Scientist: The target is a lipocalin-like domain-containing protein from Pedobacter, possibly a single domain of it: MILFTVCALLSCKKKNNDITKETLSGKWSTAGYTITLYNSSNVVVSQIVADAIKTYWTFDDTKVTLTTDNYIAARSAEYTVTKAQNTRFLHISSSEIAMYSDWEIVEQTDNILVLSADVTDRSALNYGNGQVAARGKITIRLNRVG

The starting design is an 89-residue minibinder: QDDDDNYARIRLYVIYLDDDGEEKEARFDIEFENGKIISIDYEGDDDDFEYYVRGLLRLLLRFLGRLLFGDDEPPTEFKNVRRPRRRRR

Predicted complex (target, then binder):
Amino acid sequence: MILFTVCALLSCKKKNNDITKETLSGKWSTAGYTITLYNSSNVVVSQIVADAIKTYWTFDDTKVTLTTDNYIAARSAEYTVTKAQNTRFLHISSSEIAMYSDWEIVEQTDNILVLSADVTDRSALNYGNGQVAARGKITIRLNRVG
Amino acid sequence: QDDDDNYARIRLYVIYLDDDGEEKEARFDIEFENGKIISIDYEGDDDDFEYYVRGLLRLLLRFLGRLLFGDDEPPTEFKNVRRPRRRRR
Repeated sequence: MILFTVCALLSCKKKNNDITKETLSGKWSTAGYTITLYNSSNVVVSQIVADAIKTYWTFDDTKVTLTTDNYIAARSAEYTVTKAQNTRFLHISSSEIAMYSDWEIVEQTDNILVLSADVTDRSALNYGNGQVAARGKITIRLNRVG
Repeated sequence: QDDDDNYARIRLYVIYLDDDGEEKEARFDIEFENGKIISIDYEGDDDDFEYYVRGLLRLLLRFLGRLLFGDDEPPTEFKNVRRPRRRRR
């Protein structure tokens, strides 16, 4: 009986084209946050960049759990991953754990995850001197950890 | 025993264009205690804060407050740590 051989085949080392939840599984630490505002011609007119206090996003088969090193109790919600065209989306069942429930997966490798959400707070689109941006995005960069 | 265990400090950078199209930067040092912003220290042009950065900073602080502290009621108004502008007459 070759049980460890079956486990090696089931590691999915040969097939990385599955876009389902298992590609997110594991623990990820935040590396930075960016908010970017665009005018109606898609030109960047304002940007804020934050070095993040470490938070961790941990995905198992059904839930994402947010934790920090220093402060809060863990918070969890169910998640799903969908694909439209060539773009993948992370849906968190509650906006309460991460402010937004719908995230575009902008980039994913074995070690890098980049998530983006549309800025819906209209007061944030006012970026000064009577000027109003047409849209904005918040972007989180995460690195896989253990 | 120790209430101060929930203290945090972060630094933020805002990059923006002024009226002349010149790229500028402002910096914030922000202190949190028990999930609340207790101070904001701003380093940048005093006029530019009201005109170019306040809205973005509010959004980011709401986002960070939710992520770091689980707070559903992030600050709606910043504590003012700006130097008052002197009116030149």

How does it sit on the target?

Colleague: All structures and binding effects here come from computation rather than measurement. The binder's first strand pairs with a target strand, with backbone hydrogen bonds from Y13 and I15 to target V49 and Q47. Its helix lays L56, L59, L60 and F63 on a hydrophobic surface that includes target Y33, I35, I48 and M99.

Scientist: What happens with Y51N/F63H? Binder Y51 makes backbone hydrogen bonds with target G128 and N129, and F63 sits among target Y33, M99, W103, I138 and I140.

Colleague: The variant is predicted to bind better and becomes the incumbent, the design that further replacements build on. N51 only grazes target N126, while H63 rests on target A98 and M99. Smaller side chains may let the helix settle differently, but neither replacement can be credited alone.

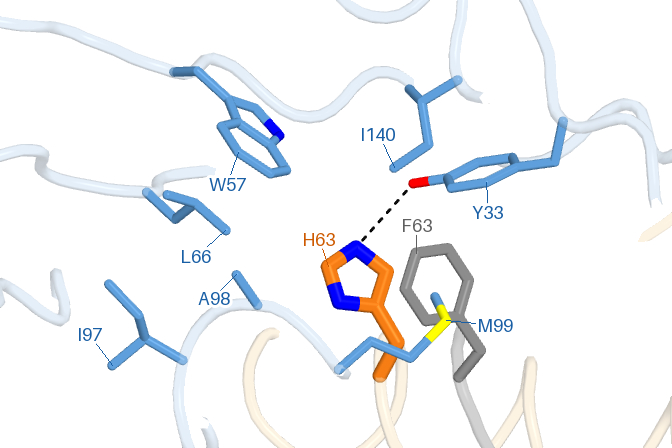
F63H near target Y33, A98 and M99, with the old side chain gray, the new one orange and target residues blue. In every panel, a dashed line is a polar contact in that particular model; the description keeps to bonds found in a majority of the models.

Scientist: And I10N? That strand isoleucine just brushes target D51 and A52.

Colleague: It comes out behind in the prediction, with no reliable placement on the target. Such light contacts explain little, though a hydrophobic residue that favors strands may support the binder's fold here.

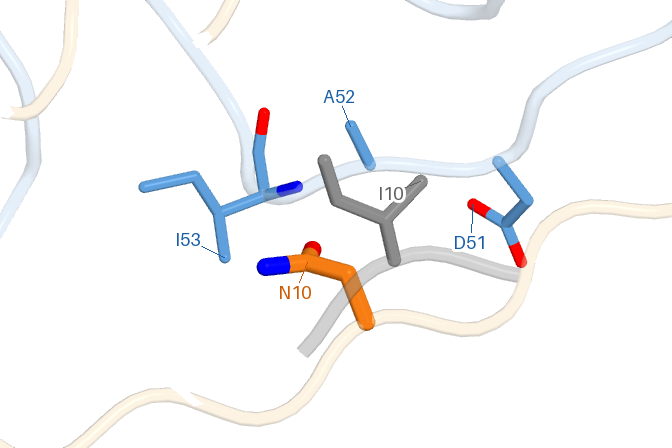
I10N laid onto the earlier pose, beside target D51, A52 and I53.

Scientist: What about L12E/I15P/L67V? L12 touches target A50, I15 pairs with target Q47, and L67 meets target T55, L66 and T68.

Colleague: The modelled interaction gets much weaker, and no dependable pose emerges. Proline lacks the amide hydrogen used in strand pairing, glutamate brings charge to a nonpolar contact, and valine has less reach. Any of these could contribute.

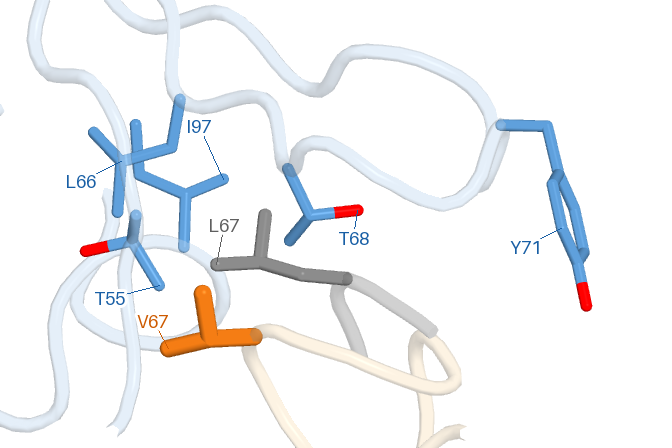
L67V with target T55, L66 and T68.

Scientist: How does V14L/L59A/L68F fare? V14 lies against target I48, L59 against target M99 and Y100, and L68 against target I53.

Colleague: It is expected to reduce affinity, and its position is uncertain. All three stay nonpolar, which suggests that size and shape matter at one or more of these sites.

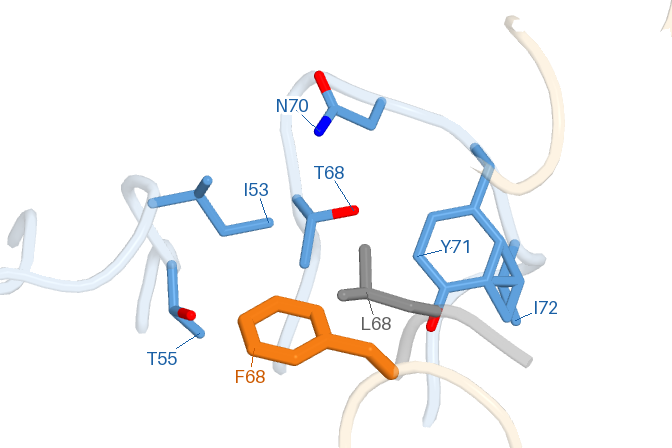
L68F near target I53, T55 and I72.

Scientist: G55, in the binder's helix, skims target S123 and A124. What does G55D do?

Colleague: Predicted binding is essentially unchanged, so the incumbent stays. The aspartate contacts target S123, but binder L59 and L60 lose target M99 and Y33, respectively. Gains and losses may cancel.

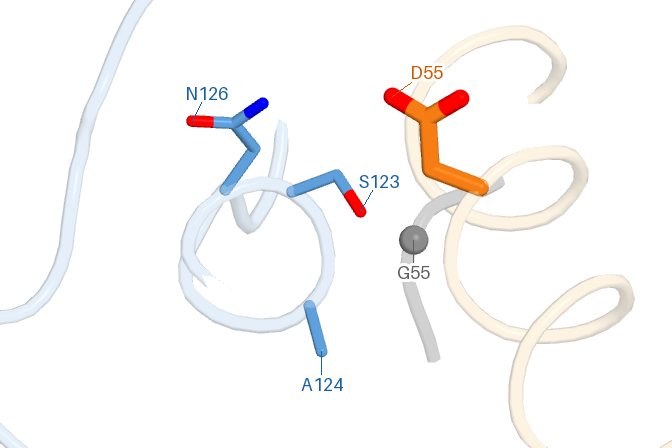
G55D beside target S123, A124 and N126.

Scientist: And Q1Y, at the binder's tip, which has no lasting target contact?

Colleague: It comes out level in the prediction and is not kept. Tyrosine finds no steady partner either, probably because it lies too far away.

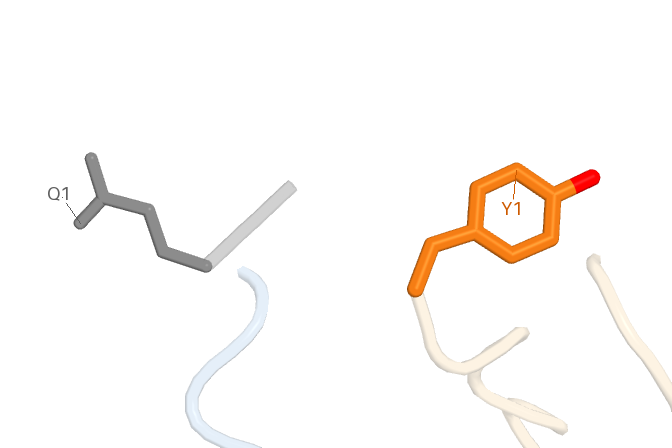
Q1Y, with the old binder laid onto the new pose and no target residue close enough to draw.

Scientist: Take D18N/L59Y/R66K. D18 grazes target Q131, L59 touches target M99 and Y100, and R66 hydrogen-bonds to the backbone of target E96.

Colleague: That combination is predicted to destabilize the complex, leaving no trustworthy pose. Tyrosine might crowd the leucine's site, or lysine might miss arginine's hydrogen bond, but the effects cannot be separated.

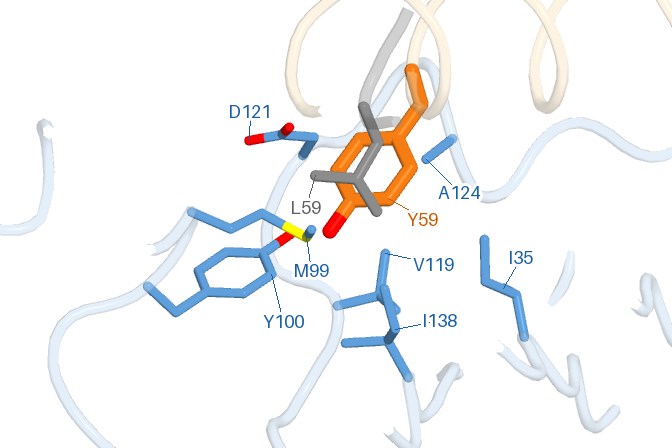
L59Y laid onto the earlier pose, among target I35, M99 and Y100.

Scientist: What of I15S/Y52M? I15 pairs with target Q47 through its backbone, and Y52 leans on target Y127 and G128.

Colleague: This pair is expected to enhance affinity, and both are carried forward. S15 keeps the pairing and adds a backbone hydrogen bond to target S46, while M52 only skims the target loop from N126 to G128. The added bond or the reduced bulk beside that loop could be responsible.

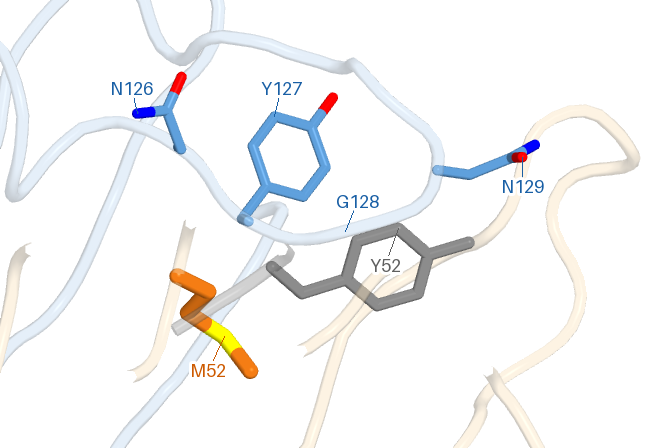
Y52M beside target N126, Y127 and G128.

Scientist: How about L12E/L60E? Both leucines touch target A50, and L12 also reaches target I48.

Colleague: It is predicted to bind far worse, with no credible bound arrangement. Burying carboxylates against nonpolar side chains probably costs too much, since they give up water without gaining a polar partner.

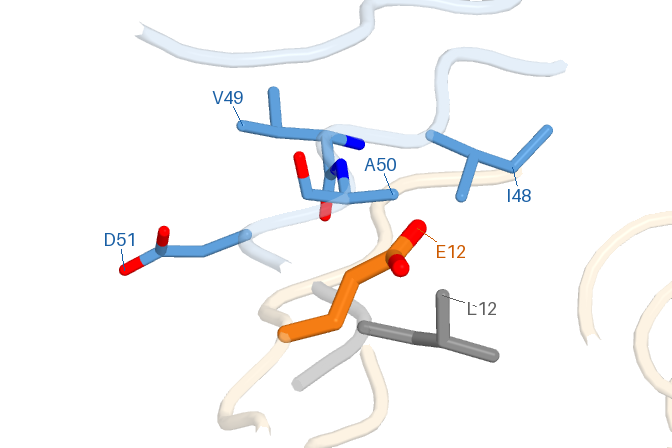
L12E laid onto the earlier pose, near target I48 and A50.

Scientist: And D18Y/M52D? D18 lightly touches target Q131, and M52 the target loop around Y127.

Colleague: The prediction puts it far behind. Y18 meets target N129 and D52 meets target G128, but binder L17 loses its hydrogen bond to target Q131, and contacts with target E96 and T68 disappear. The new loop contacts may come at the expense of the wider fit.

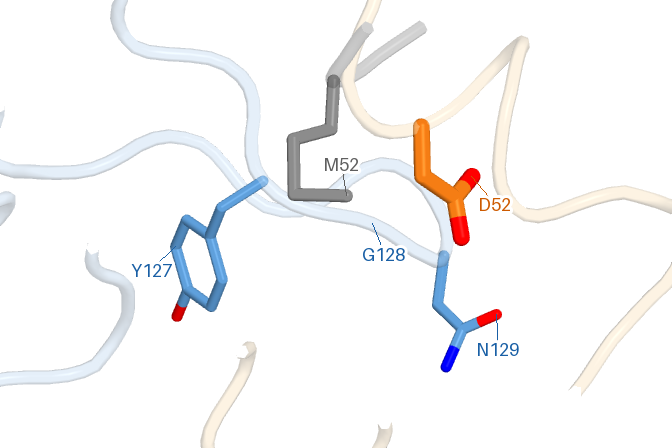
M52D near target Y127, G128 and N129, with the old binder laid onto the new pose.

Scientist: What does L17I/H63F give? L17 pairs with and rests against target V45, and its backbone bonds to target Q131. H63 touches target M99 and hydrogen-bonds to the backbone of target I97.

Colleague: It is predicted to destabilize the complex substantially. F63 returns to target Y33, M99, I138 and I140, while I17 keeps only the backbone pairing. The extra hydrophobic contact may not repay what both positions give up.

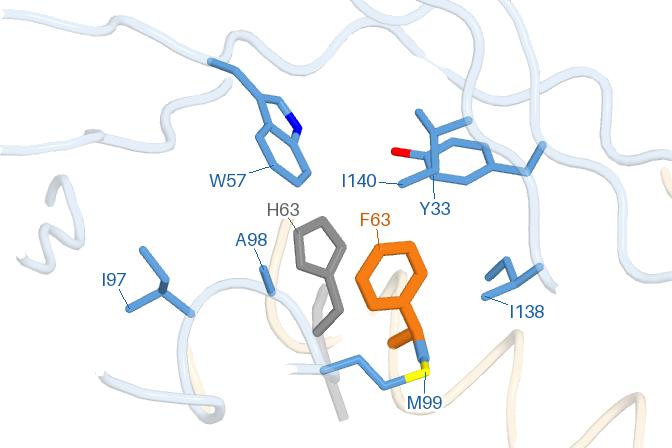
H63F among target Y33, I97, M99 and I140.

Scientist: Consider N6I/D48G. Binder N6 brushes target I72, and binder D48, in the helix, has no persistent contact.

Colleague: Expected affinity drops sharply. Neither new residue engages the target, yet the binder's strand loses hydrogen bonds to target S46 and Q131. Local contacts don't explain this, although glycine could loosen the helix.

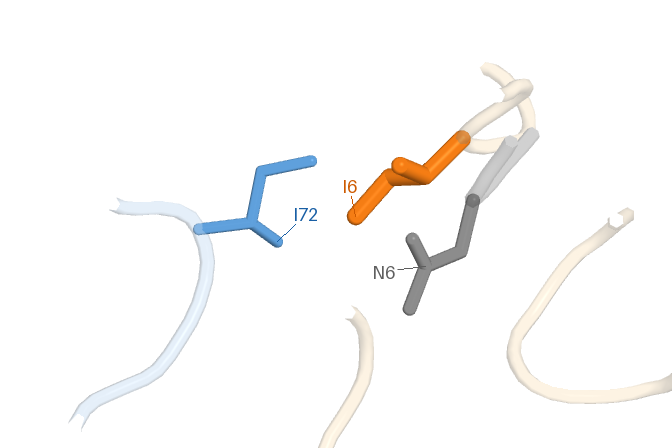
N6I near target I72, with the old binder laid onto the new pose.

Scientist: And Y13Q/L56F? Y13 pairs with target V49, and L56 sits on target I48.

Colleague: The modelled interaction weakens greatly. F56 spreads over target I35, I48 and A50. Q13 now pairs with target D51, while binder R11 and S15 lose their backbone partners. The strand seems to slip out of register, perhaps pushed by the larger ring.

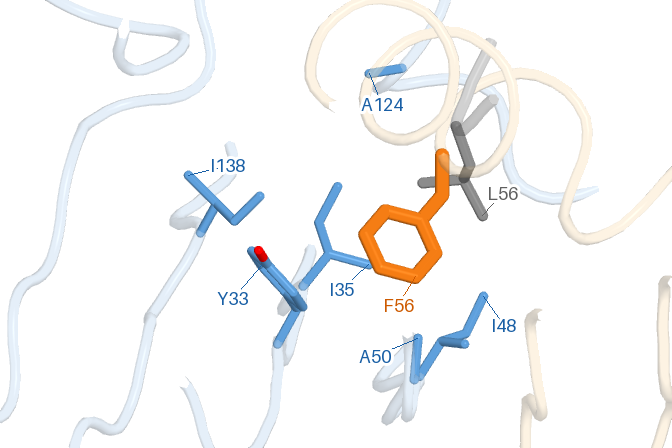
L56F with target I35, I48 and A50.

Scientist: What about A8I/D18Y? A8 has no regular partner, and D18 just reaches target Q131.

Colleague: It comes out far behind in the prediction. I8 grazes target N70, and Y18 grazes target N129 and Q131. Both variants containing D18Y lose binder L17's bond to target Q131, which casts suspicion on the tyrosine without isolating it.

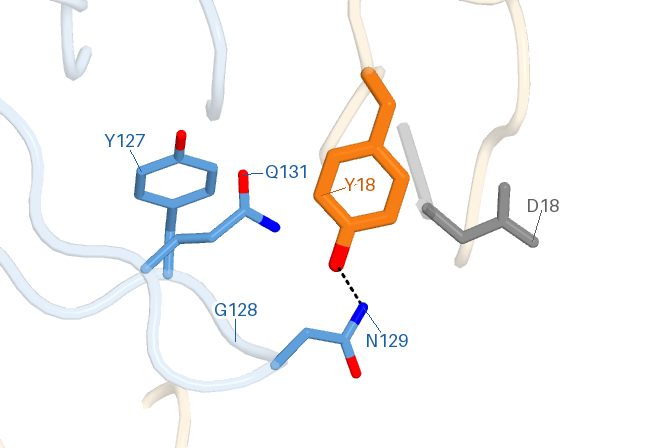
D18Y near target N129 and Q131, with the old binder laid onto the new pose.

Scientist: Binder R66 lies against target E96 and has a backbone hydrogen bond to target R75. How does R66Y fare?

Colleague: It is predicted to stabilize the complex and joins the incumbent. Y66 lies against target R75, while binder R62 gains target M99 and H63 gains target I97 and A98. An aromatic ring plausibly suits the target's arginine better than another positive charge does.

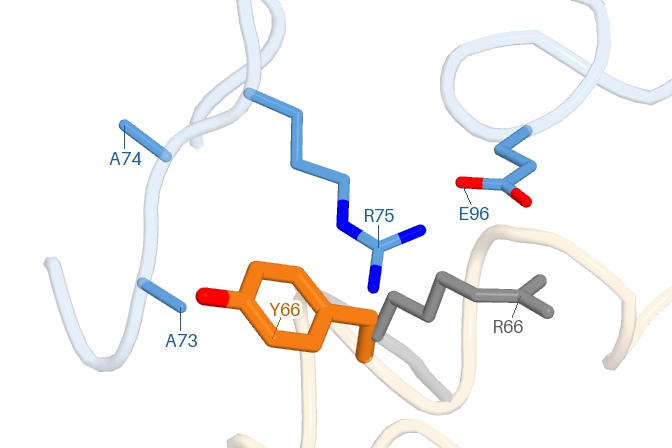
R66Y beside target R75 and E96.

Scientist: And V14H/Y66R/F69Y? V14 touches target I48, Y66 touches target R75, and F69 has no stable contact.

Colleague: The modelled interaction gets stronger, so all three are kept. H14 retains target I48, reaches target Y127 and hydrogen-bonds to target S46. R66 forms a salt bridge with target E96, though close to the like charge of target R75, and Y69 brushes target I72. Histidine's mix of packing and polarity is a plausible cause, but this doesn't show that restoring arginine helps.

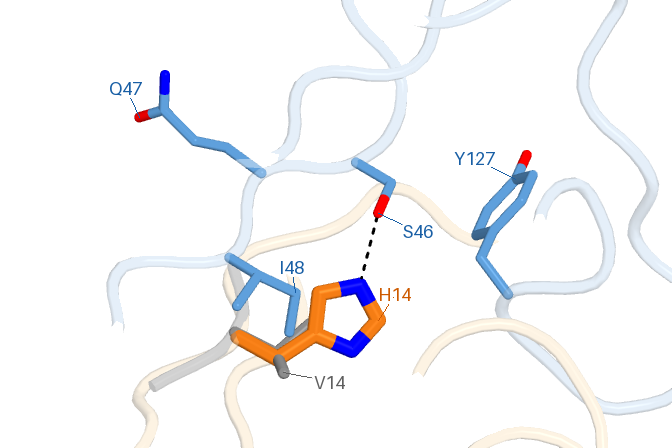
V14H with target S46, I48 and Y127.

Scientist: What happens with I10V/L12V/Y13R? I10 contacts target D51 and I53, L12 contacts target I48 and A50, and Y13 pairs with target V49.

Colleague: It is predicted to bind much worse. Most contacts survive, though V10 misses target D51 and binder F32 leaves target I53. Shorter side chains may pack more loosely, but the contacts hardly explain so large a loss.

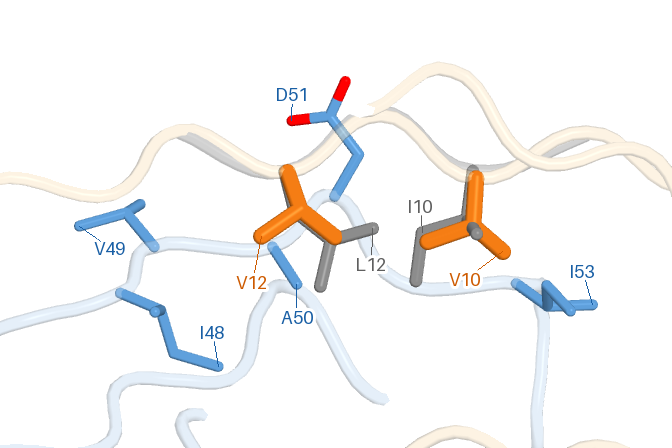
I10V and L12V near target I48, A50, D51 and I53.

Scientist: And Y16V? The binder's tyrosine rests on target S46 and Y127.

Colleague: This replacement alone is expected to reduce affinity greatly. Valine touches the same residues, but binder H14 loses target Y127, L17 loses its packing against target V45, and I10 loses target D51. The large ring probably helps seat the whole strand.

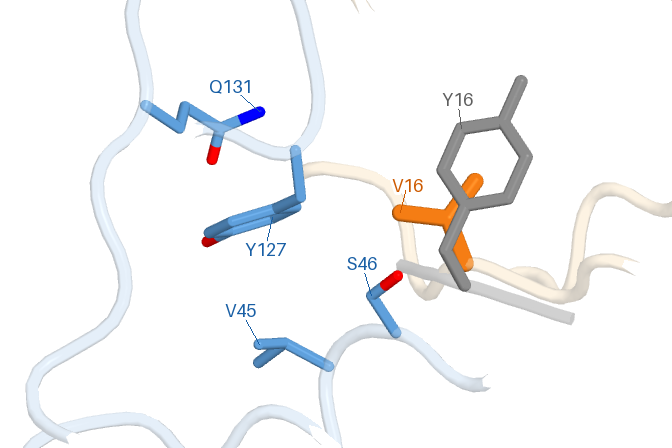
Y16V beside target V45, S46 and Y127.

Scientist: Which design is best overall?

Colleague: The one carrying V14H/I15S/Y51N/Y52M/F63H/F69Y, with position 66 back to arginine. It has a confidently modelled interface and is predicted to bind far better than the start: QDDDDNYARIRLYHSYLDDDGEEKEARFDIEFENGKIISIDYEGDDDDFENMVRGLLRLLLRHLGRLLYGDDEPPTEFKNVRRPRRRRR

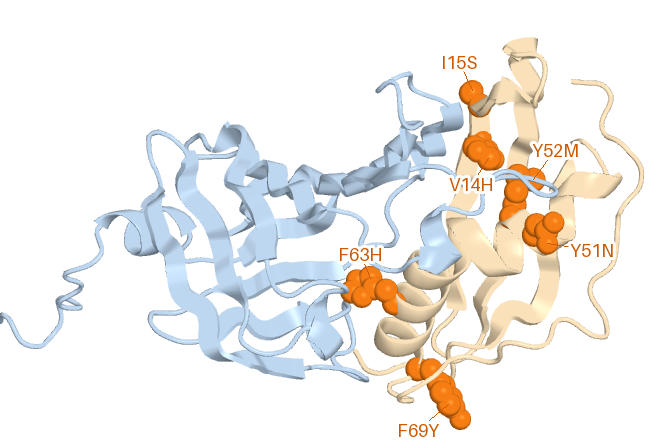
The final complex, with the target pale blue, the binder pale orange and side chains that differ from the start as orange spheres.

Scientist: So what does this target want from a binder?

Colleague: The predictions favor a strand held in register, with binder positions 11, 13, 15 and 17 pairing with target D51, V49, Q47 and V45. Between them, they favor sizeable aliphatic side chains at 10 and 12, a ring that can hydrogen-bond at 14, and tyrosine at 16.

On the binder's helix, they favor leucines at 56, 59, 60, 64, 67 and 68, covering the surface around target Y33, I48, I53, L66 and M99, with histidine at 63. Position 66 can use tyrosine against target R75 or arginine against target E96. Of these preferences, only those at 10, 16 and 66 draw on single replacements.

The predictions argue against charge on the hydrophobic face, proline in the paired strand, glycine at binder position 48, and shrinking or enlarging side chains that already fit. New contacts seem to be worth little when they disturb the strand's hydrogen bonds.